# Side-chain swaps in a nanobody against an antibiotic biosynthesis monooxygenase

The target is an antibiotic biosynthesis monooxygenase from the Cyanobacteriota/Melainabacteria group.

Target sequence: MSSSNGKPLCLIVKVKAVPGKELELKEVLTRMIEPTRQEPGCIAYQLYANEKSDTFFFYELWETAAHLDAHGKTEHYQRLVKERVGLVADGGENTRLEEVLV

Starting nanobody, numbered sequentially: QVQLVESGGGSVQAGGSLRLSCAASGRTISNYDVAWFRQAPGKERENVAVIKWITDSTYYAESVKGRFTISRDNAKNTVYLQMNSLKPEDTAVYYCAAGNNYFFGNPEESEYDYWGQGTQVTVSS

All structures and changes in binding described here are computed predictions, not measurements.

## Glutamine in place of Trp53, glycine in place of Asp56

The predicted effect of these swaps is improved target engagement relative to the starting design, and both are kept. In CDR2, tryptophan lies against target Asn94, Thr95 and Arg96, whereas the smaller glutamine hydrogen-bonds to the Asn94 backbone. Position 56 has no lasting contact either way. Binder Ile54 now reaches target Leu9, and binder Tyr102 gains a backbone bond to target Tyr77. A polar partner may suit this strand, though glycine's flexibility could also contribute.

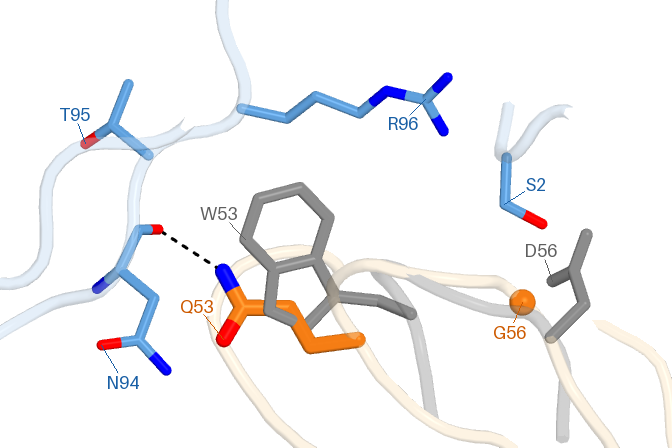
Glutamine in place of Trp53 and glycine in place of Asp56, with old side chains gray, new ones orange, and target residues, including Asn94, Thr95 and Arg96, blue. Throughout, dashed lines are the polar contacts of just the one model drawn; the text goes by what most predictions agree on, which may be fewer bonds.

## Lysine in place of Ile54, aspartate in place of Asn106

Predicted affinity following these swaps turns out far lower, and neither is kept. Binder Ile54 nestles against target Leu9, Leu11, Asn94 and Arg96, while Asn106 in CDR3 has no stable partner. The variant cannot be placed reliably on the target, but putting a charge among leucines is a plausible cost.

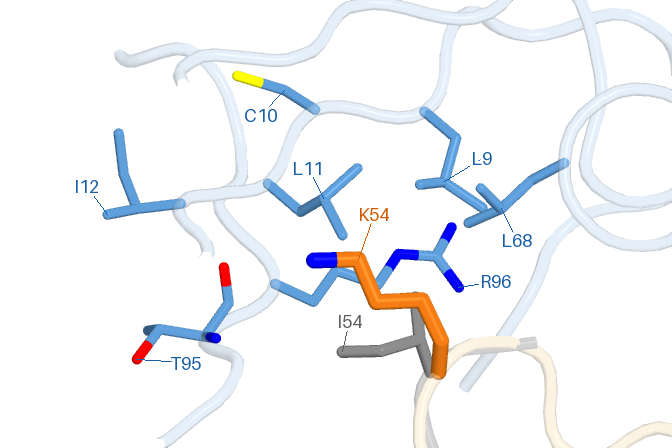
Lysine in place of Ile54, overlaid on the earlier pose near target Leu9, Leu11 and Arg96.

## Leucine in place of Ile54, methionine in place of Phe104

The call for this pair is that predicted binding is down, so it is dropped. Beforehand, Ile54 meets target Leu9 and Leu11, and Phe104 in CDR3 rests against target Gly72 and Tyr77. Both replacements are hydrophobic, which suggests that shape matters at one site or both, although the variant's binding position is too uncertain to tell.

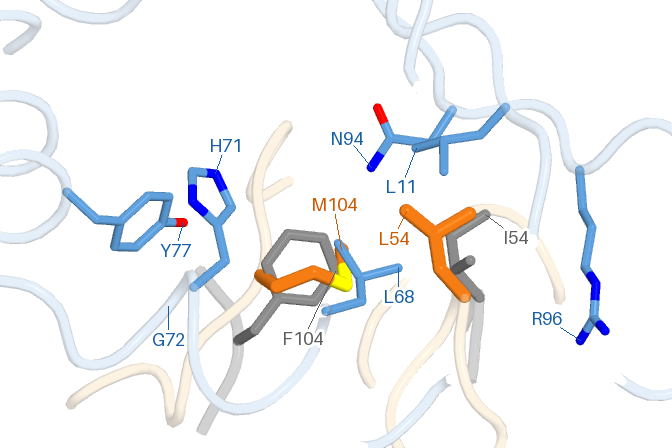
Leucine in place of Ile54 and methionine in place of Phe104, with target Leu11, Gly72 and Tyr77.

## Tyrosine in place of Ile54, arginine in place of Thr55, histidine in place of Tyr102

Versus the best design so far, this variant is predicted to bind far worse and is discarded. Binder Thr55 normally fits against target Ala65 and Leu68 and hydrogen-bonds to Asp69, while binder Tyr102 touches target Val13, Val15 and Asn94. No dependable pose emerges. Adjacent bulky residues at 54 and 55 may crowd CDR2 off the surface.

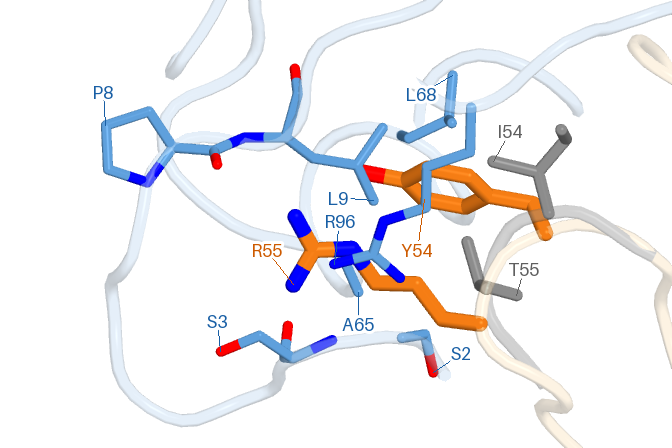
Tyrosine in place of Ile54 and arginine in place of Thr55, overlaid on the earlier pose near target Leu9, Ala65 and Leu68.

## Asparagine in place of Asp33, serine in place of Tyr102, asparagine in place of Gly105

This set is predicted to enhance affinity over the best design so far and is carried forward. The nanobody shifts, and position 102 trades ring contacts with target Val13 and Val15 for hydrogen bonds to Asn94 and the backbones of Lys14 and Glu93. A short hydroxyl side chain may let the loop approach these strands closely.

Binder Asn105 meets target Val81, while position 33 in CDR1 stays out of contact. Binder Lys52 gains a salt bridge to target Asp69, and binder Phe103 moves from target Tyr77 onto Val15 and Leu29. No single swap can take the credit.

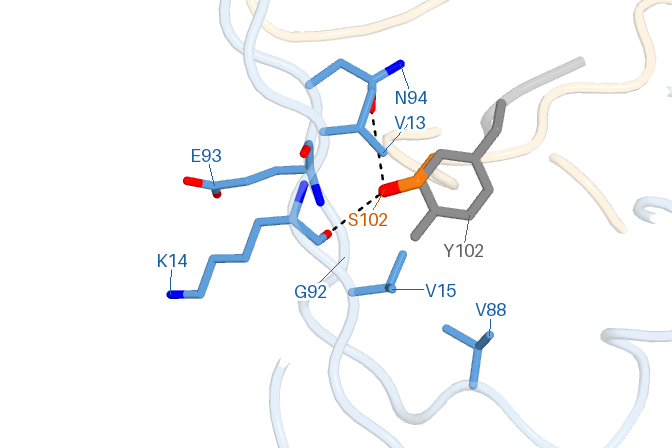
Serine in place of Tyr102, with target Val13, Lys14, Glu93 and Asn94.

## Serine in place of Phe104, aspartate in place of Pro107, serine in place of Asp113

By prediction, this variant may well bind more tightly than the best design so far, which it replaces. Position 104 now bonds to target Tyr77 only through its backbone, so the ring appears dispensable. Positions 107 and 113 have no regular partners. Binder Phe103 gains packing and a backbone bond with target Tyr77, and binder Asn105 leaves target Val81 to hydrogen-bond with Gln78, although the Lys52 salt bridge is lost.

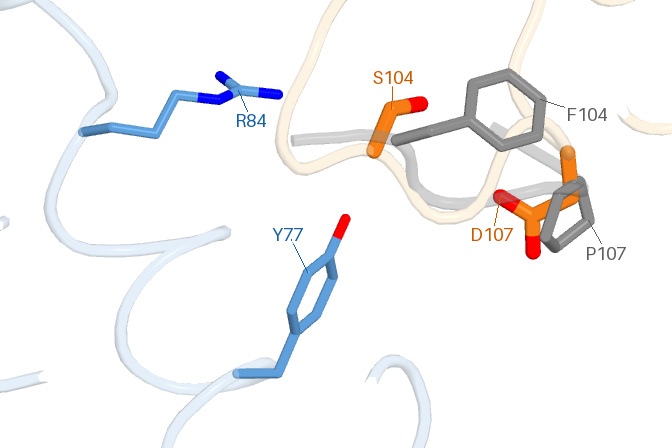
Serine in place of Phe104 and aspartate in place of Pro107, with target Tyr77 and Arg84.

## Valine in place of Asn101, asparagine in place of Ser102

The modelled effect is sharply reduced target engagement, and the pair is dropped. Binder Ser102 hydrogen-bonds with target Gly91, Glu93 and Asn94; asparagine gives these up and merely touches Val13. Binder Val101 only grazes the target, where Asn101 sat against Gly91. Polarity alone seems insufficient at 102, perhaps because the longer amide misses serine's geometry.

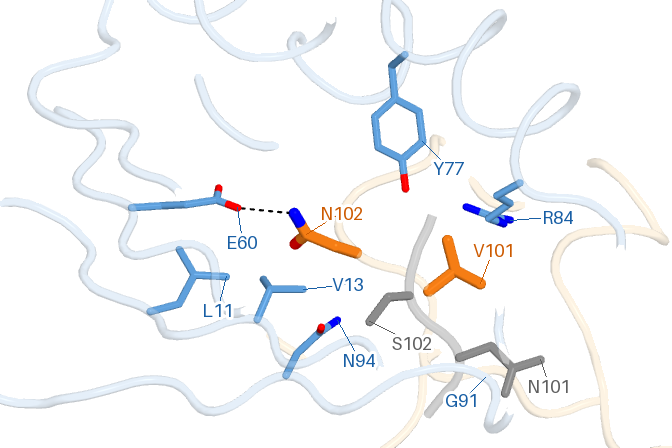
Asparagine in place of Ser102 and valine in place of Asn101, with target Val13, Gly91 and Asn94.

## Tyrosine in place of Asn100, threonine in place of Asn105

Computed affinity after these swaps comes out lower, so they are set aside. Tyrosine settles against target Gly92, but threonine loses the bond to target Gln78. The nanobody also shifts, breaking the bonds from its Ser102 to target Gly91 and Glu93. The added packing apparently does not repay these losses.

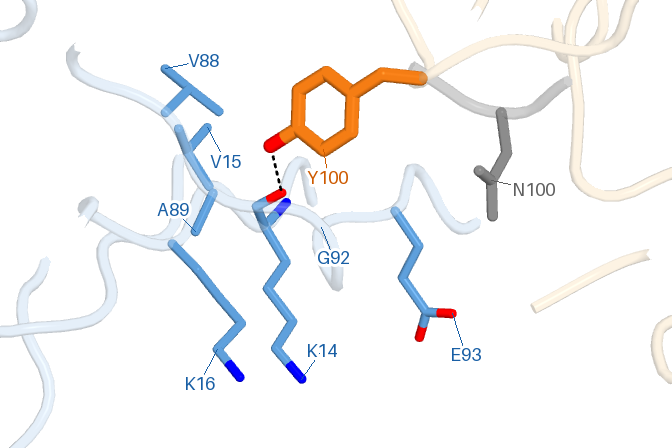
Tyrosine in place of Asn100, with target Val88, Gly92 and Glu93.

## Leucine in place of Ile54, arginine in place of Thr55, aspartate in place of Ser57

Here the call is a steep fall in predicted binding, and nothing is kept. Binder Thr55 and Ser57 both hydrogen-bond to target Asp69 before the swaps. With no trustworthy pose afterwards, the reasons are conjecture: aspartate could repel Asp69, arginine could be too large, and leucine could fit the hydrophobic patch less well.

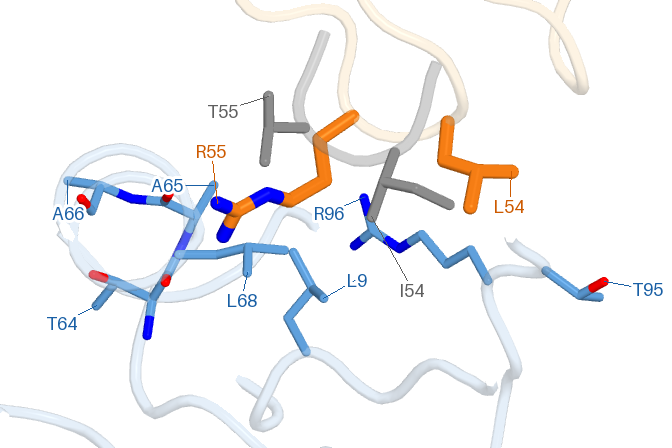
Leucine in place of Ile54 and arginine in place of Thr55, overlaid on the earlier pose near target Leu9, Ala65 and Leu68.

## Lysine in place of Asn100, leucine in place of Phe103

Against the best design so far, this variant is expected to bind worse and is dropped. Binder Phe103 fills a largely hydrophobic pocket formed by target Val13, Val15, Leu29, Phe58, Tyr77, Leu80 and Arg84. Leucine retains only Tyr77, suggesting that it is too small. The pose moves and binder Ser102 loses its strand hydrogen bonds, while position 100 remains marginal.

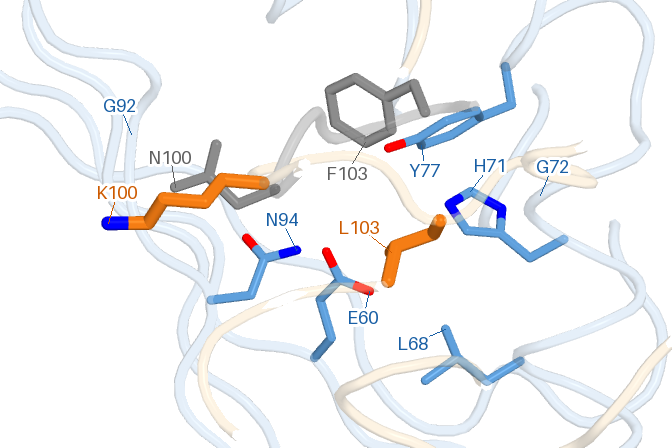
Leucine in place of Phe103 and lysine in place of Asn100, with the old binder overlaid on the new pose near target Tyr77 and Gly92.

## Aspartate in place of Asn31, proline in place of Asn106

These swaps are predicted to raise affinity over the best design so far, and both are adopted. Neither position, in CDR1 and CDR3 respectively, holds a contact before or after, yet binder Lys52 regains its salt bridge with target Asp69. Proline might stiffen CDR3 usefully, but the contacts do not show how either swap acts.

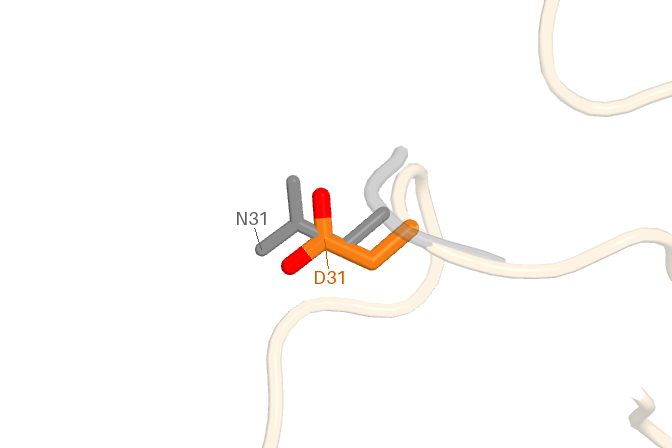
Aspartate in place of Asn31, with no target residue near enough to draw.

## Isoleucine in place of Asn100, valine in place of Ser102

As modelled, this variant may well bind less tightly than the best design so far, and it is not kept. Isoleucine only skims the surface. Valine preserves the backbone bond with target Gly91 and adds packing from there to Asn94, and with Val13. Lacking a hydroxyl, however, it loses the bonds to target Glu93 and Asn94, which may be worth more.

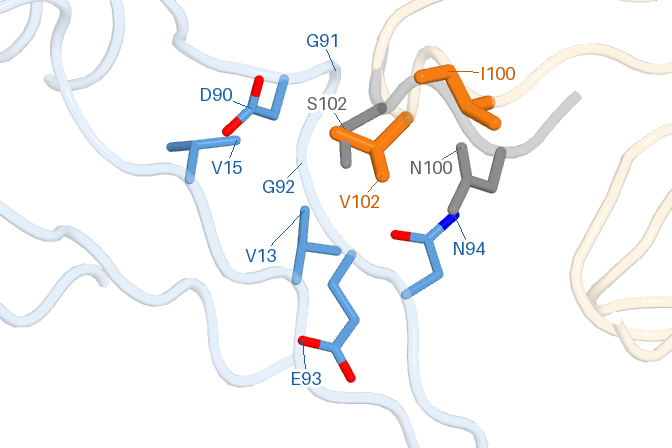
Valine in place of Ser102 and isoleucine in place of Asn100, with target Gly91, Glu93 and Asn94.

## Glycine in place of Ser57, tyrosine in place of Ser102 and of Ser104

The predicted effect on target engagement is a large reduction, so the serines stay. Glycine cannot keep the hydrogen bond to target Asp69. Binder Tyr102 returns to target Val13, Asn94 and Tyr77 at the cost of serine's hydrogen bonds, and binder Tyr104 offers only the existing backbone bond to Tyr77. Losing polar contacts in both loops probably contributes.

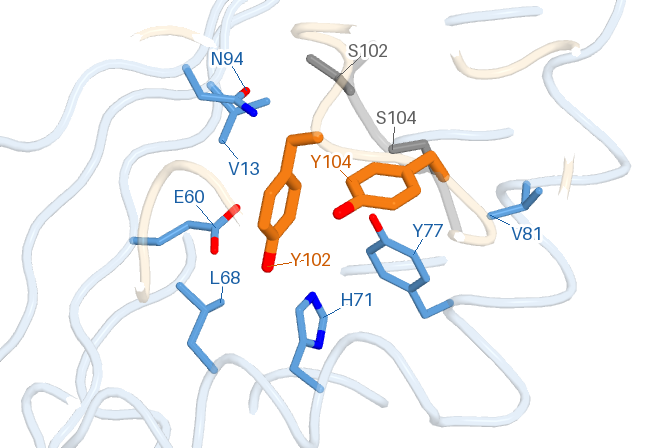
Tyrosine in place of Ser102 and of Ser104, with target Val13, Tyr77 and Asn94.

## Leucine in place of Phe103, lysine in place of Asn105

Predicted affinity following this pair turns out much lower, and it is discarded. Neither new residue holds on to the target, so the pocket contacts and the bond to target Gln78 disappear. Binder Ser102 and Ser104 lose hydrogen bonds too, suggesting that the contacts along CDR3 depend on one another.

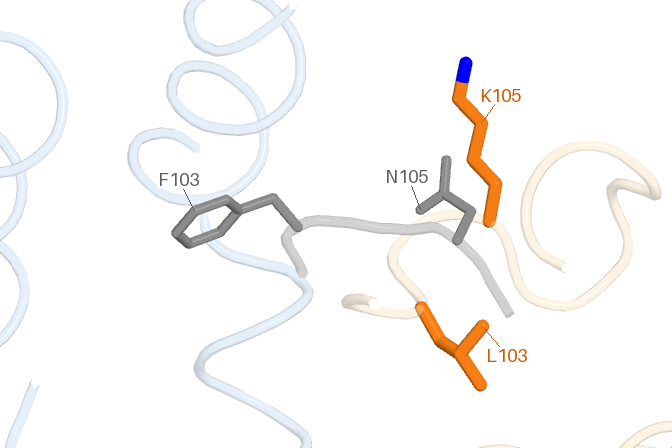
Leucine in place of Phe103 and lysine in place of Asn105, with the old binder overlaid on the new pose and no target residue near enough to draw.

## Aspartate in place of Asn101, phenylalanine in place of Ser104

The computed call for these swaps is that binding is down, and neither is retained. Position 101 still touches target Gly91, and position 104 keeps its backbone bond to target Tyr77. The neighbours suffer instead: binder Phe103 and Asn105 lose their bonds to target Arg84 and Gln78, respectively. Either the charge or the ring may disturb the loop.

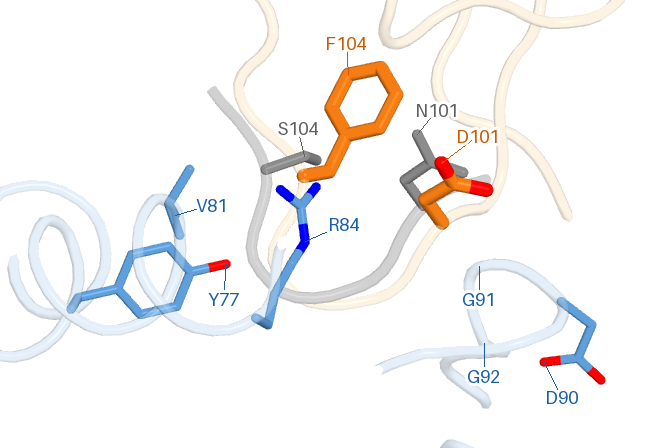
Aspartate in place of Asn101 and phenylalanine in place of Ser104, with target Tyr77, Arg84 and Gly91.

## Lysine in place of Gln53, asparagine in place of Ile54

Versus the best design so far, this variant binds far worse in the prediction and is dropped. Lysine touches target Asn94 without glutamine's hydrogen bond. Asparagine keeps the backbone bond to target Arg96 but loses all of isoleucine's packing, including that with Leu9, Leu11 and Leu68. A polar amide is probably a poor match for these leucines.

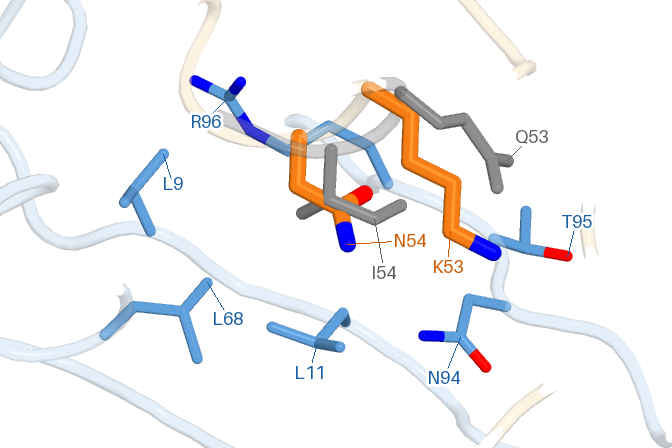
Asparagine in place of Ile54 and lysine in place of Gln53, with target Leu9, Leu11, Leu68 and Asn94.

## Tyrosine in place of Ile54, tryptophan in place of Phe103

This pair is predicted to reduce affinity greatly and is not adopted. Tyrosine still reaches target Leu11 and Leu68, but loses Leu9, Thr95 and the backbone bond to Arg96. Tryptophan touches the same pocket residues as phenylalanine, yet both it and binder Ser104 lose their backbone bonds to target Tyr77. The binder's Lys52 salt bridge also breaks. The larger rings may push the backbone out of alignment.

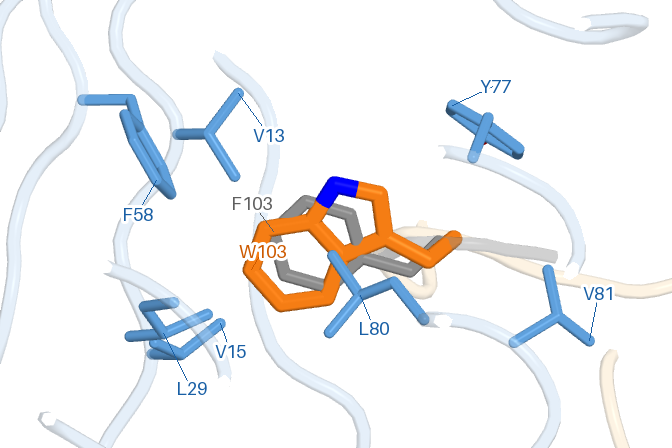
Tryptophan in place of Phe103, with target Val15, Leu29, Phe58 and Tyr77.

## Valine in place of Ile54, histidine in place of Phe103, aspartate in place of Glu111

By prediction, this variant may well bind far less tightly than the best design so far, and it is set aside. Its placement on the target is unresolved. Valine could underfill the leucine patch, histidine brings polarity to the hydrophobic pocket, and aspartate may be too short for glutamate's salt bridge with target Arg84.

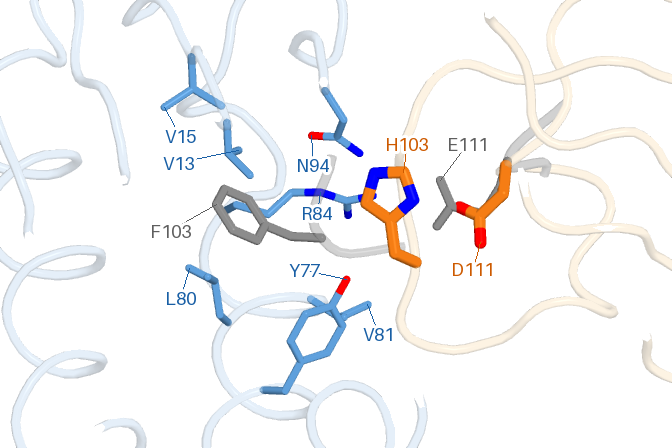
Histidine in place of Phe103 and aspartate in place of Glu111, overlaid on the earlier pose near target Val15, Tyr77 and Arg84.

## The final design and what the target wants

The best design overall is predicted to bind far better than the start, with a confidently modelled interface. It carries Asp31, Asn33, Gln53, Gly56, Ser102, Ser104, Asn105, Pro106, Asp107 and Ser113.

Final sequence: QVQLVESGGGSVQAGGSLRLSCAASGRTISDYNVAWFRQAPGKERENVAVIKQITGSTYYAESVKGRFTISRDNAKNTVYLQMNSLKPEDTAVYYCAAGNNSFSNPDEESEYSYWGQGTQVTVSS

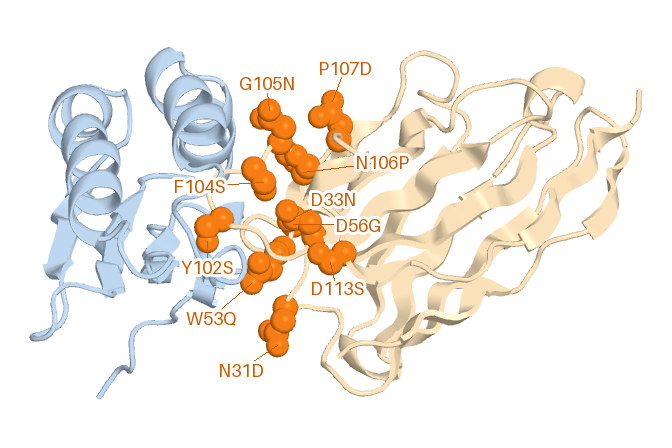
The whole final complex, with the target pale blue, the binder pale orange, and side chains that differ from the start as orange spheres.

Every variant combines swaps, so preferences at single positions are inferences. The predictions favor two hydrophobic anchors: isoleucine at 54 against target Leu9, Leu11 and Leu68, and phenylalanine at 103 in the pocket lined by target Val13, Val15, Leu29, Phe58, Tyr77 and Leu80.

Around these, they favor polar side chains. Binder Ser102 and Gln53 bond to the target's Gly91 to Asn94 stretch, and binder Lys52, Thr55 and Ser57 converge on target Asp69. Binder Asn105 pairs with target Gln78, and binder Glu111 with target Arg84. Serine suffices at 104, where the backbone makes the contact.

The predictions argue against resizing or reshaping either anchor, making it polar, or putting anything larger than serine at 102. They also discourage removing the partners of target Asp69, or adding packing at the expense of CDR3's hydrogen bonds.